Biochemist: Which surface of this LysR family transcriptional regulator does the 91-residue minibinder cover?

Structural biologist: It lies across an exposed strand and the helices and loops around it. All the structures and binding outcomes we discuss come from computation, not measurement.

Biochemist: The target sequence is MDLELRHLRMVVAVAESGSVTKAAASLGLSQPALTAQLNRIDRALGGHVFTRDRLGARATPLGETLLRHARVVLPAMAVLVDDTRRMVAGASSCGRALRVGTAGTAIGGLFVNRVHVALRDVTVTPATSWSVEGTAARLAAGALDVALVGTCADDAPPTDGDVVWTEVSCDPVVALVHAGHRHARATTVPLAALADEVWLASPGDGCFERCFVAACTRAGFTPRGLGESDRTSAIDQVRAGHAVGLAQPLLLDVPGVHAVAIEGAPLRWRQLVGWRRDTADRVDVDAVVAAARSAHADAVDRSPEYASWFTAVPTARTAPPTSREPRRQRLREVAGTPVRDARRPPGRPPHNAGV

The starting binder is MREFTPEEEAEIDKQLAYFKEVYPDLTDEQYAIVKDFMRQALDFLNNRPDGVIVFGYNSPDEEEQELLSLLLDFQPVVLSIFEFERRKRRR

Co-folded model of the target and the binder:
Amino acid sequence: MDLELRHLRMVVAVAESGSVTKAAASLGLSQPALTAQLNRIDRALGGHVFTRDRLGARATPLGETLLRHARVVLPAMAVLVDDTRRMVAGASSCGRALRVGTAGTAIGGLFVNRVHVALRDVTVTPATSWSVEGTAARLAAGALDVALVGTCADDAPPTDGDVVWTEVSCDPVVALVHAGHRHARATTVPLAALADEVWLASPGDGCFERCFVAACTRAGFTPRGLGESDRTSAIDQVRAGHAVGLAQPLLLDVPGVHAVAIEGAPLRWRQLVGWRRDTADRVDVDAVVAAARSAHADAVDRSPEYASWFTAVPTARTAPPTSREPRRQRLREVAGTPVRDARRPPGRPPHNAGV
Amino acid sequence: MREFTPEEEAEIDKQLAYFKEVYPDLTDEQYAIVKDFMRQALDFLNNRPDGVIVFGYNSPDEEEQELLSLLLDFQPVVLSIFEFERRKRRR
Repeated sequence: MDLELRHLRMVVAVAESGSVTKAAASLGLSQPALTAQLNRIDRALGGHVFTRDRLGARATPLGETLLRHARVVLPAMAVLVDDTRRMVAGASSCGRALRVGTAGTAIGGLFVNRVHVALRDVTVTPATSWSVEGTAARLAAGALDVALVGTCADDAPPTDGDVVWTEVSCDPVVALVHAGHRHARATTVPLAALADEVWLASPGDGCFERCFVAACTRAGFTPRGLGESDRTSAIDQVRAGHAVGLAQPLLLDVPGVHAVAIEGAPLRWRQLVGWRRDTADRVDVDAVVAAARSAHADAVDRSPEYASWFTAVPTARTAPPTSREPRRQRLREVAGTPVRDARRPPGRPPHNAGV
Repeated sequence: MREFTPEEEAEIDKQLAYFKEVYPDLTDEQYAIVKDFMRQALDFLNNRPDGVIVFGYNSPDEEEQELLSLLLDFQPVVLSIFEFERRKRRR
């Protein structure tokens, strides 16, 4: 049997649902038909892609390898179809779409909006993911035109394909604590002072947990671990006093949660904008980089405490603190539309993929 | 887009409540648009196992584009919905 794209879709569908019956329904197949196809795939590969019990299906190590490759191949096929369809429609008044990926970033929406404004003759199509690695792979495969991703400051950029990465920012990671925490009112807190805490960050596939453990080791302790939680559940646990969160300084402000700078900024989060090298032939990549830097500047302007969080010794590639002290000014409302103040309490949650 | 389960609707409502805490000055119509983006995200996860959410070519007007930008800045709502779907699959 030759392995075909439809077989990759079947394997991915089973993995994502955890159920052959549910995957069959989503594919428009009977459950016996999908089971027969999975058995044929197993024979072609010489091993089982899934193990099964009464309650579901789980990928084997062989299955995990196949899924990793399928997540590259299937998007590449989708891009081929989209690109050919756009070529057929290319003389239409609609122009072309620019596929913009975001992962591991607090400024993804500002970036998308700034790109939309800067490149008026294209329609921006945002594609968001929790996976920095997956986003980089999609960029390299041509499924995305440009991407904005986050990574640890000490890590190399993703190396997939012929992709150019440019740094937009390098920001300190801050601690989120409940309002009654003993450090909630501190200007800064040493990382070691939080050694016994229960730590939360968003799920990810990047470098962040490794970077976190390394920072704790340098501070003289081994953390109890780094739990994964979605943003809103993490906020609930922090607000209740059950955990400490890790976040970028461009935070949302929520009642009962305070952001506290970590002395010396031992964790930093770098944001990179990227494109395939040949994309520069058809996209104004200088405008894209400028849009990303403007998006970061806008986010800094919304965080009046941002500059105070750079009281620790800066490291290489750290974005400079703003030199202007933001002043809270209430502009008069016109026609019931509120004027957004440049000063906001920090409150943007931590990013998932290695944030 | 299929009907969501009561559990899925509860998760969307929880995410919208947090979005309202961050962006309290929007109209009820604007929150309904944001809620629809959250529903689109969950529908993508339920029907497209590659784990990527694409907000497509349906030429959203300028207001819808700005609301989508706010949702993307809020944090990938997809992470909360995506985690919910992972927990469902493990059960």

Each candidate is compared with the parent, the best design so far. What is your estimate for S69T?

Structural biologist: It strengthens predicted binding and becomes the parent. Ser69, in the binder's third helix, rests against target Gly109, and threonine also reaches Leu110, probably helped by its extra methyl group. The binder shifts, forming a salt bridge from its Lys14 to target Asp230 and bringing its Phe74 and Pro76 against target Val254 and Leu251.

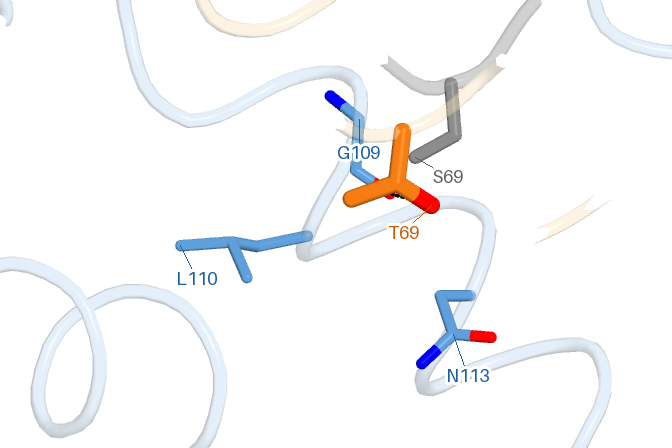
S69T beside target Gly109, Leu110 and Asn113, with the old side chain gray, the new one orange and target residues blue. Only one of the repeated predictions is pictured each time, with dashes for its possible hydrogen bonds; only those that persist from model to model count as bonds in the text.

Biochemist: Does E62I+E63D outperform the parent?

Structural biologist: No, it is predicted to bind far worse. Neither position in the third helix holds a steady target contact, before or after. Yet the binder moves, and its Lys14 salt bridge and Phe74 contact with target Val254 disappear. Both new residues favor helices less than glutamate does, which may matter.

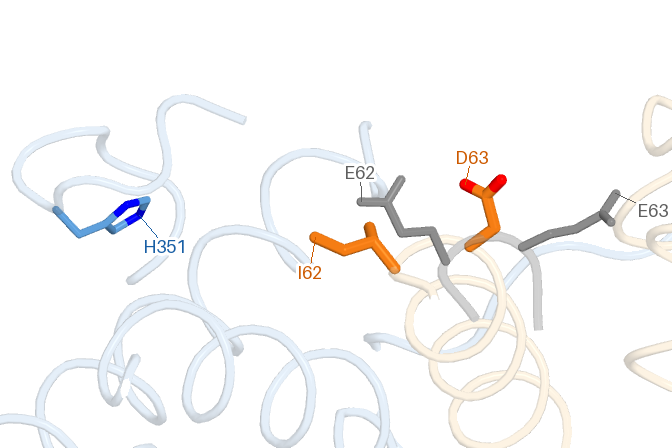
E62I+E63D, shown with target His351.

Biochemist: What impact does L79Y have?

Structural biologist: Predicted binding is essentially unaffected, so the parent stays. Leu79, in the binder's fourth helix, lies against target Trp130 and Arg231. Tyrosine keeps both and hydrogen-bonds to the backbone of target Gly104, while binder Arg90 loses target Ser17. The larger ring apparently fits without adding anything overall.

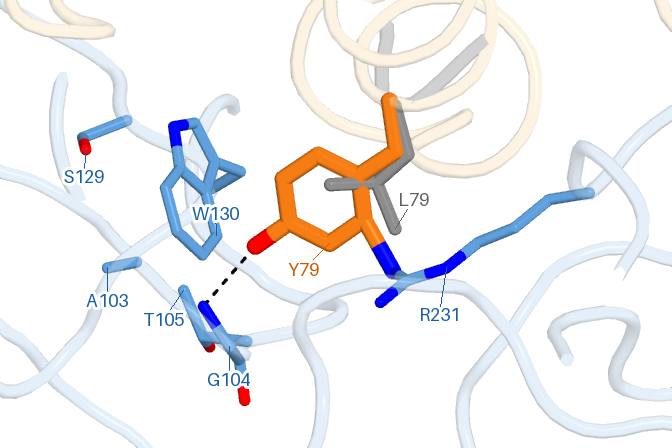
L79Y among target Gly104, Trp130 and Arg231.

Biochemist: Would you expect D50W+Q75E to strengthen, weaken or preserve binding?

Structural biologist: It weakens sharply, by this estimate, and no reliable complex emerges. In the parent, the binder's loop residue Asp50 grazes target Pro75 and Arg138, while its Gln75, in the fourth helix, brushes target Thr105 and Ala106. A bulky ring or a new charge could be unwelcome there, but the pair doesn't tell us which.

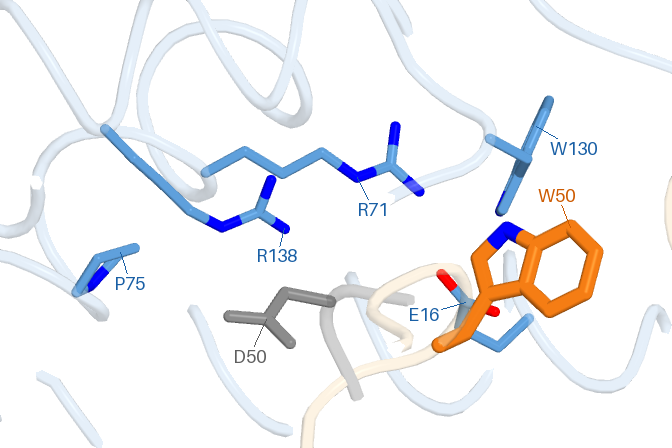
D50W laid onto the parent's pose, near target Pro75 and Arg138.

Biochemist: Is Y18F+G56E an improvement on the parent?

Structural biologist: Yes, it is predicted to bind better, and both swaps carry forward. Tyr18, in the binder's first helix, sits against target Thr232, Ile235 and Asp236. Phenylalanine keeps these and adds Val254 as the pose adjusts, so a ring without a hydroxyl may suit this partly greasy patch. Loop position 56 has no lasting contact either way, though its share of the gain is unknown.

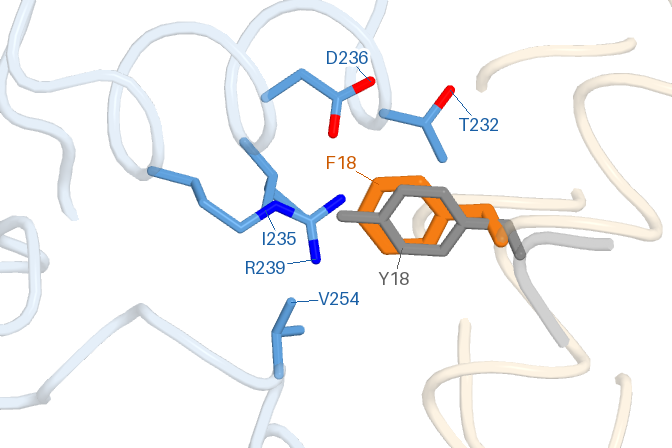
Y18F beside target Thr232, Ile235, Asp236 and Val254.

Biochemist: How does Q40M+R89Y affect binding?

Structural biologist: Predicted strength falls a long way, and we keep the parent. In the binder's second helix, Gln40 has no steady partner, whereas methionine meets target Pro349. Near the binder's end, Arg89 only skims target Glu16, Ser17 and Lys22, and tyrosine makes a backbone hydrogen bond to Lys22. The pose changes, but these new contacts don't explain the loss.

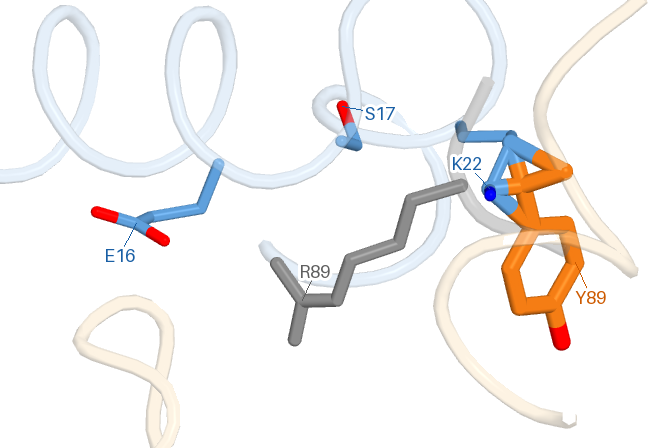
R89Y near target Glu16, Ser17 and Lys22.

Biochemist: What is your best estimate for I33W+E83F?

Structural biologist: Much weaker binding, by this estimate, with no dependable pose. Binder Glu83, in the fourth helix, contacts target Pro203 and Asp230 and hydrogen-bonds to the Arg231 backbone, which a phenylalanine side chain cannot do. Binder Ile33 has no steady target contact, but tryptophan there might disturb the fold. Either swap could be responsible.

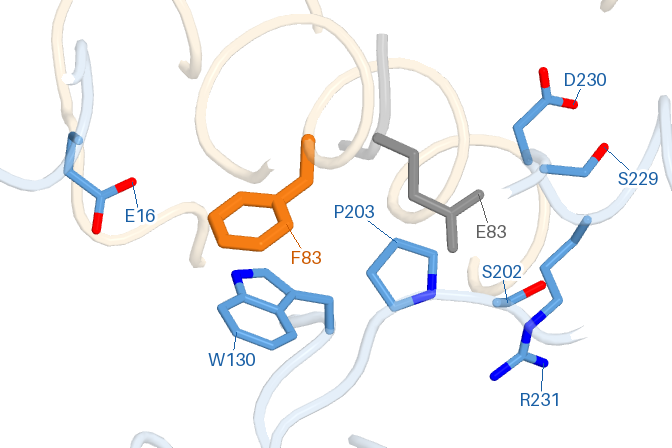
E83F laid onto the parent's pose, near target Pro203, Asp230 and Arg231.

Biochemist: Does N47K+F82I beat the parent?

Structural biologist: Yes, in the prediction, and it takes over as parent. Position 47, in the binder's second helix, has no stable contact before or after. Phe82, in the fourth, spans target Thr128, Ser129 and Trp130, while isoleucine touches only Trp130. The binder resettles: its Leu72 loses target Gly109 and Thr128, but its Val54 meets target Ala127 and its Tyr57 pairs backbones with target Val124. The smaller side chain may let it sit better along the strand, though neither swap is seen alone.

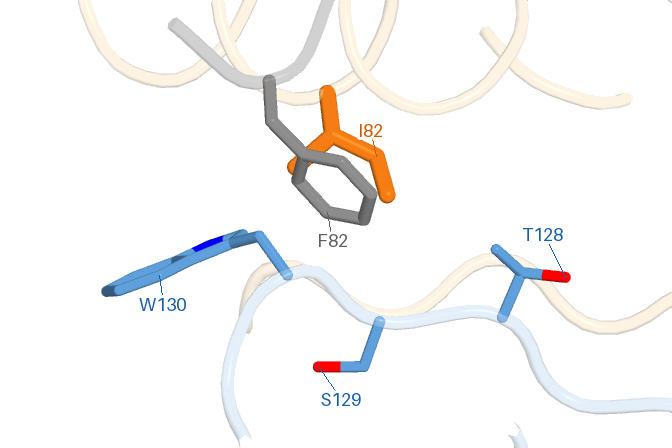
F82I beside target Thr128, Ser129 and Trp130.

Biochemist: What does L26S do to binding?

Structural biologist: It greatly reduces the predicted strength, so we drop it. Neither residue at this binder loop position steadily touches the target. Still, the pose moves, the Tyr57 backbone bond breaks, and binder Glu11 approaches the like-charged target Asp230. I suspect the leucine supports the binder's own fold.

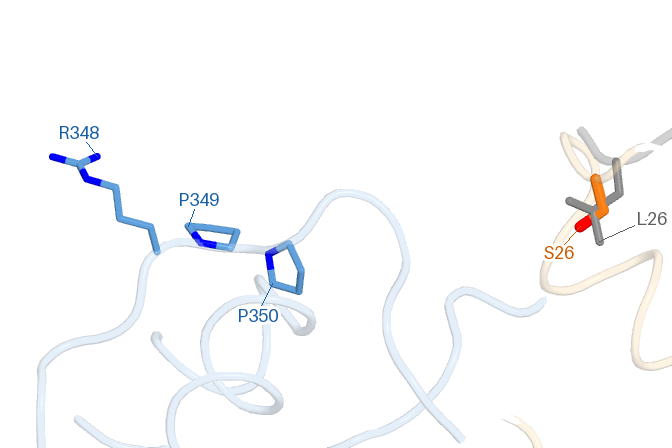
L26S, shown with target Arg348, Pro349 and Pro350.

Biochemist: Would F74N+L79Y strengthen, weaken or preserve binding?

Structural biologist: It is expected to weaken it severely, and the complex has no convincing arrangement. In the parent, binder Phe74 reaches from a loop to target Leu252 and Val254, and binder Leu79 lies against target Trp130 and Arg231. L79Y made little difference earlier, so suspicion falls on the asparagine.

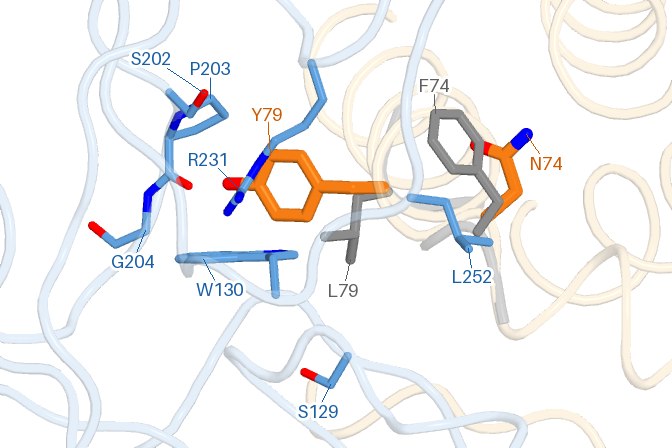
F74N+L79Y laid onto the parent's pose, with target Trp130, Arg231 and Leu252.

Biochemist: Does F74N alone do better than the parent?

Structural biologist: No, its predicted binding is far poorer, again without a trustworthy pose. This swap is therefore enough to do the damage. A small polar amide probably cannot replace the ring against hydrophobic target Leu252 and Val254.

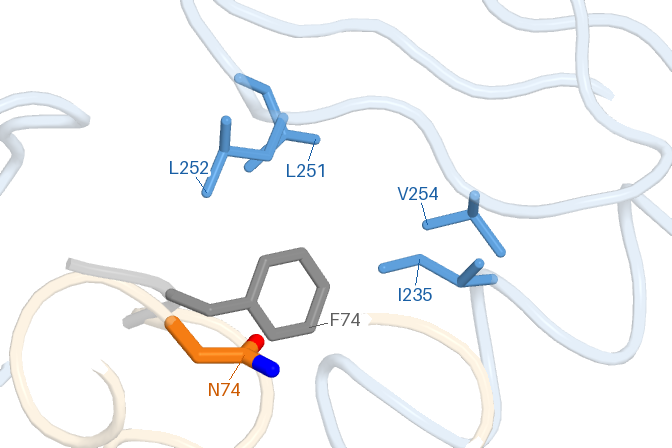
F74N laid onto the parent's pose, among target Ile235, Leu251, Leu252 and Val254.

Biochemist: What is the effect of F37Q+L79Y?

Structural biologist: Computed binding stays about level, and the parent remains. Position 37, in the binder's second helix, makes no consistent target contact with either residue. Binder Tyr79 again bonds to the target Gly104 backbone, keeps Trp130 and Arg231, and adds Thr128. Meanwhile binder Asn58 replaces Tyr57 in bonding to target Val124. These exchanges seem to balance.

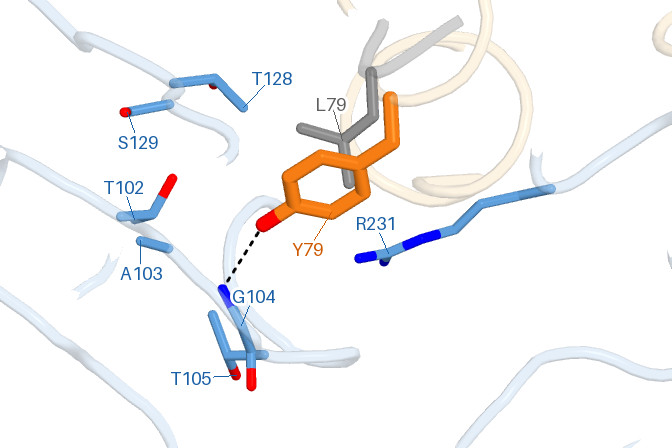
L79Y among target Gly104, Thr128 and Arg231.

Biochemist: How would you estimate F55P+E66A?

Structural biologist: Far weaker, by this estimate, and the binder can't be placed with confidence. Phe55, in the binder's strand, touches target Pro126 and shares a backbone hydrogen bond with it. Proline lacks an amide hydrogen and fits strands poorly, so it is the likelier cause. Binder Glu66, in the third helix, has no steady target partner, but its swap isn't cleared.

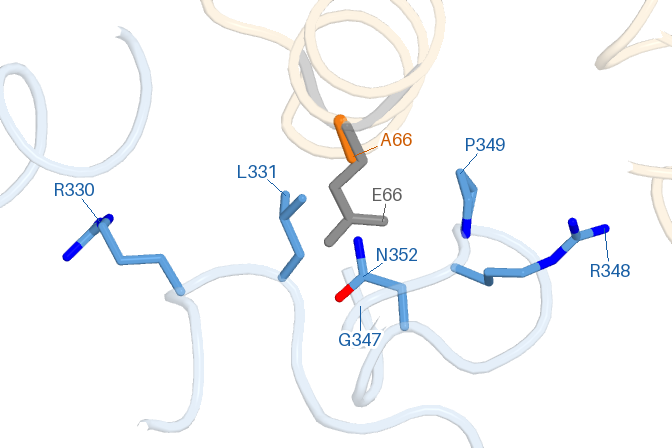
E66A laid onto the parent's pose, with target Arg330, Arg348 and Pro349.

Biochemist: Does P49G+P60F outperform the parent?

Structural biologist: Yes, it is predicted to bind better, and both swaps stay. Binder Pro49 only brushes target Glu16, and neither new loop residue has a steady target contact. As the pose shifts, binder Ile53, Asn58 and Thr69 gain contacts with target Thr128, Val124 and Leu110, respectively, while binder Phe18 loses target Asp236. Replacing prolines may let the loops relax, but the contacts don't establish that.

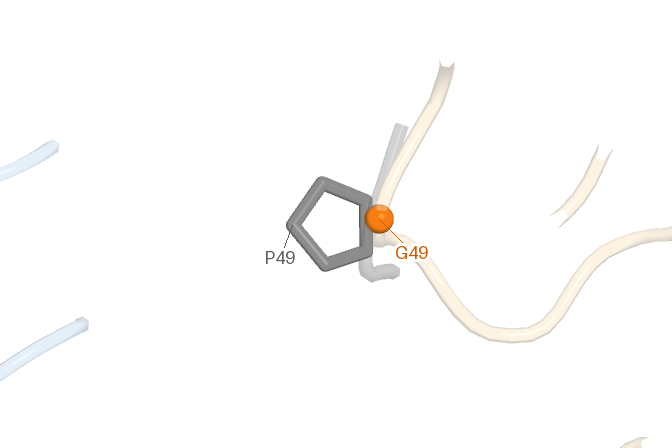
P49G, with no target residue close enough to draw.

Biochemist: Which design is best overall?

Structural biologist: That last candidate, carrying Y18F+N47K+P49G+G56E+P60F+S69T+F82I. It is predicted to bind far better than the start, with a confidently modelled interface.

Its sequence is MREFTPEEEAEIDKQLAFFKEVYPDLTDEQYAIVKDFMRQALDFLNKRGDGVIVFEYNSFDEEEQELLTLLLDFQPVVLSIIEFERRKRRR

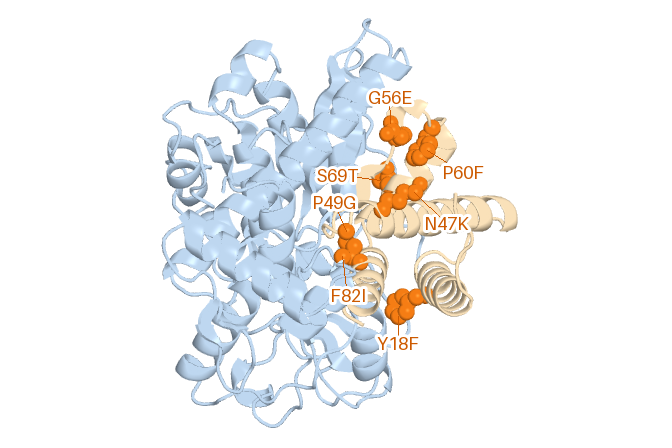
The final complex, with the target pale blue, the binder pale orange and side chains that differ from the start as orange spheres.

Biochemist: What does this target want from a binder?

Structural biologist: The predictions favor a binder strand whose Ile53 and Phe55 pair backbones with target Thr128 and Pro126. They favor hydrophobic rings at binder positions 18 and 74 for the target patch around Ile235, Leu251 and Val254, and threonine over serine at 69, against target Gly109 and Leu110. Beside target Trp130, binder position 79 takes leucine or tyrosine, and isoleucine serves at 82.

Polar contacts complete the modelled interface. Binder Lys14 and Arg87 form salt bridges with target Asp230, binder Glu21 with target Arg239, and binder Asp73 with target Arg302, while also bonding to the backbone of target Gly108 to Leu110.

The predictions argue against asparagine at binder position 74 and serine at 26. Less certainly, since these came in paired swaps, they discourage proline in the strand and bulky rings at 33, 50 or 83. They also favor care with residues that never steadily touch the target, because changing those can move the whole binder.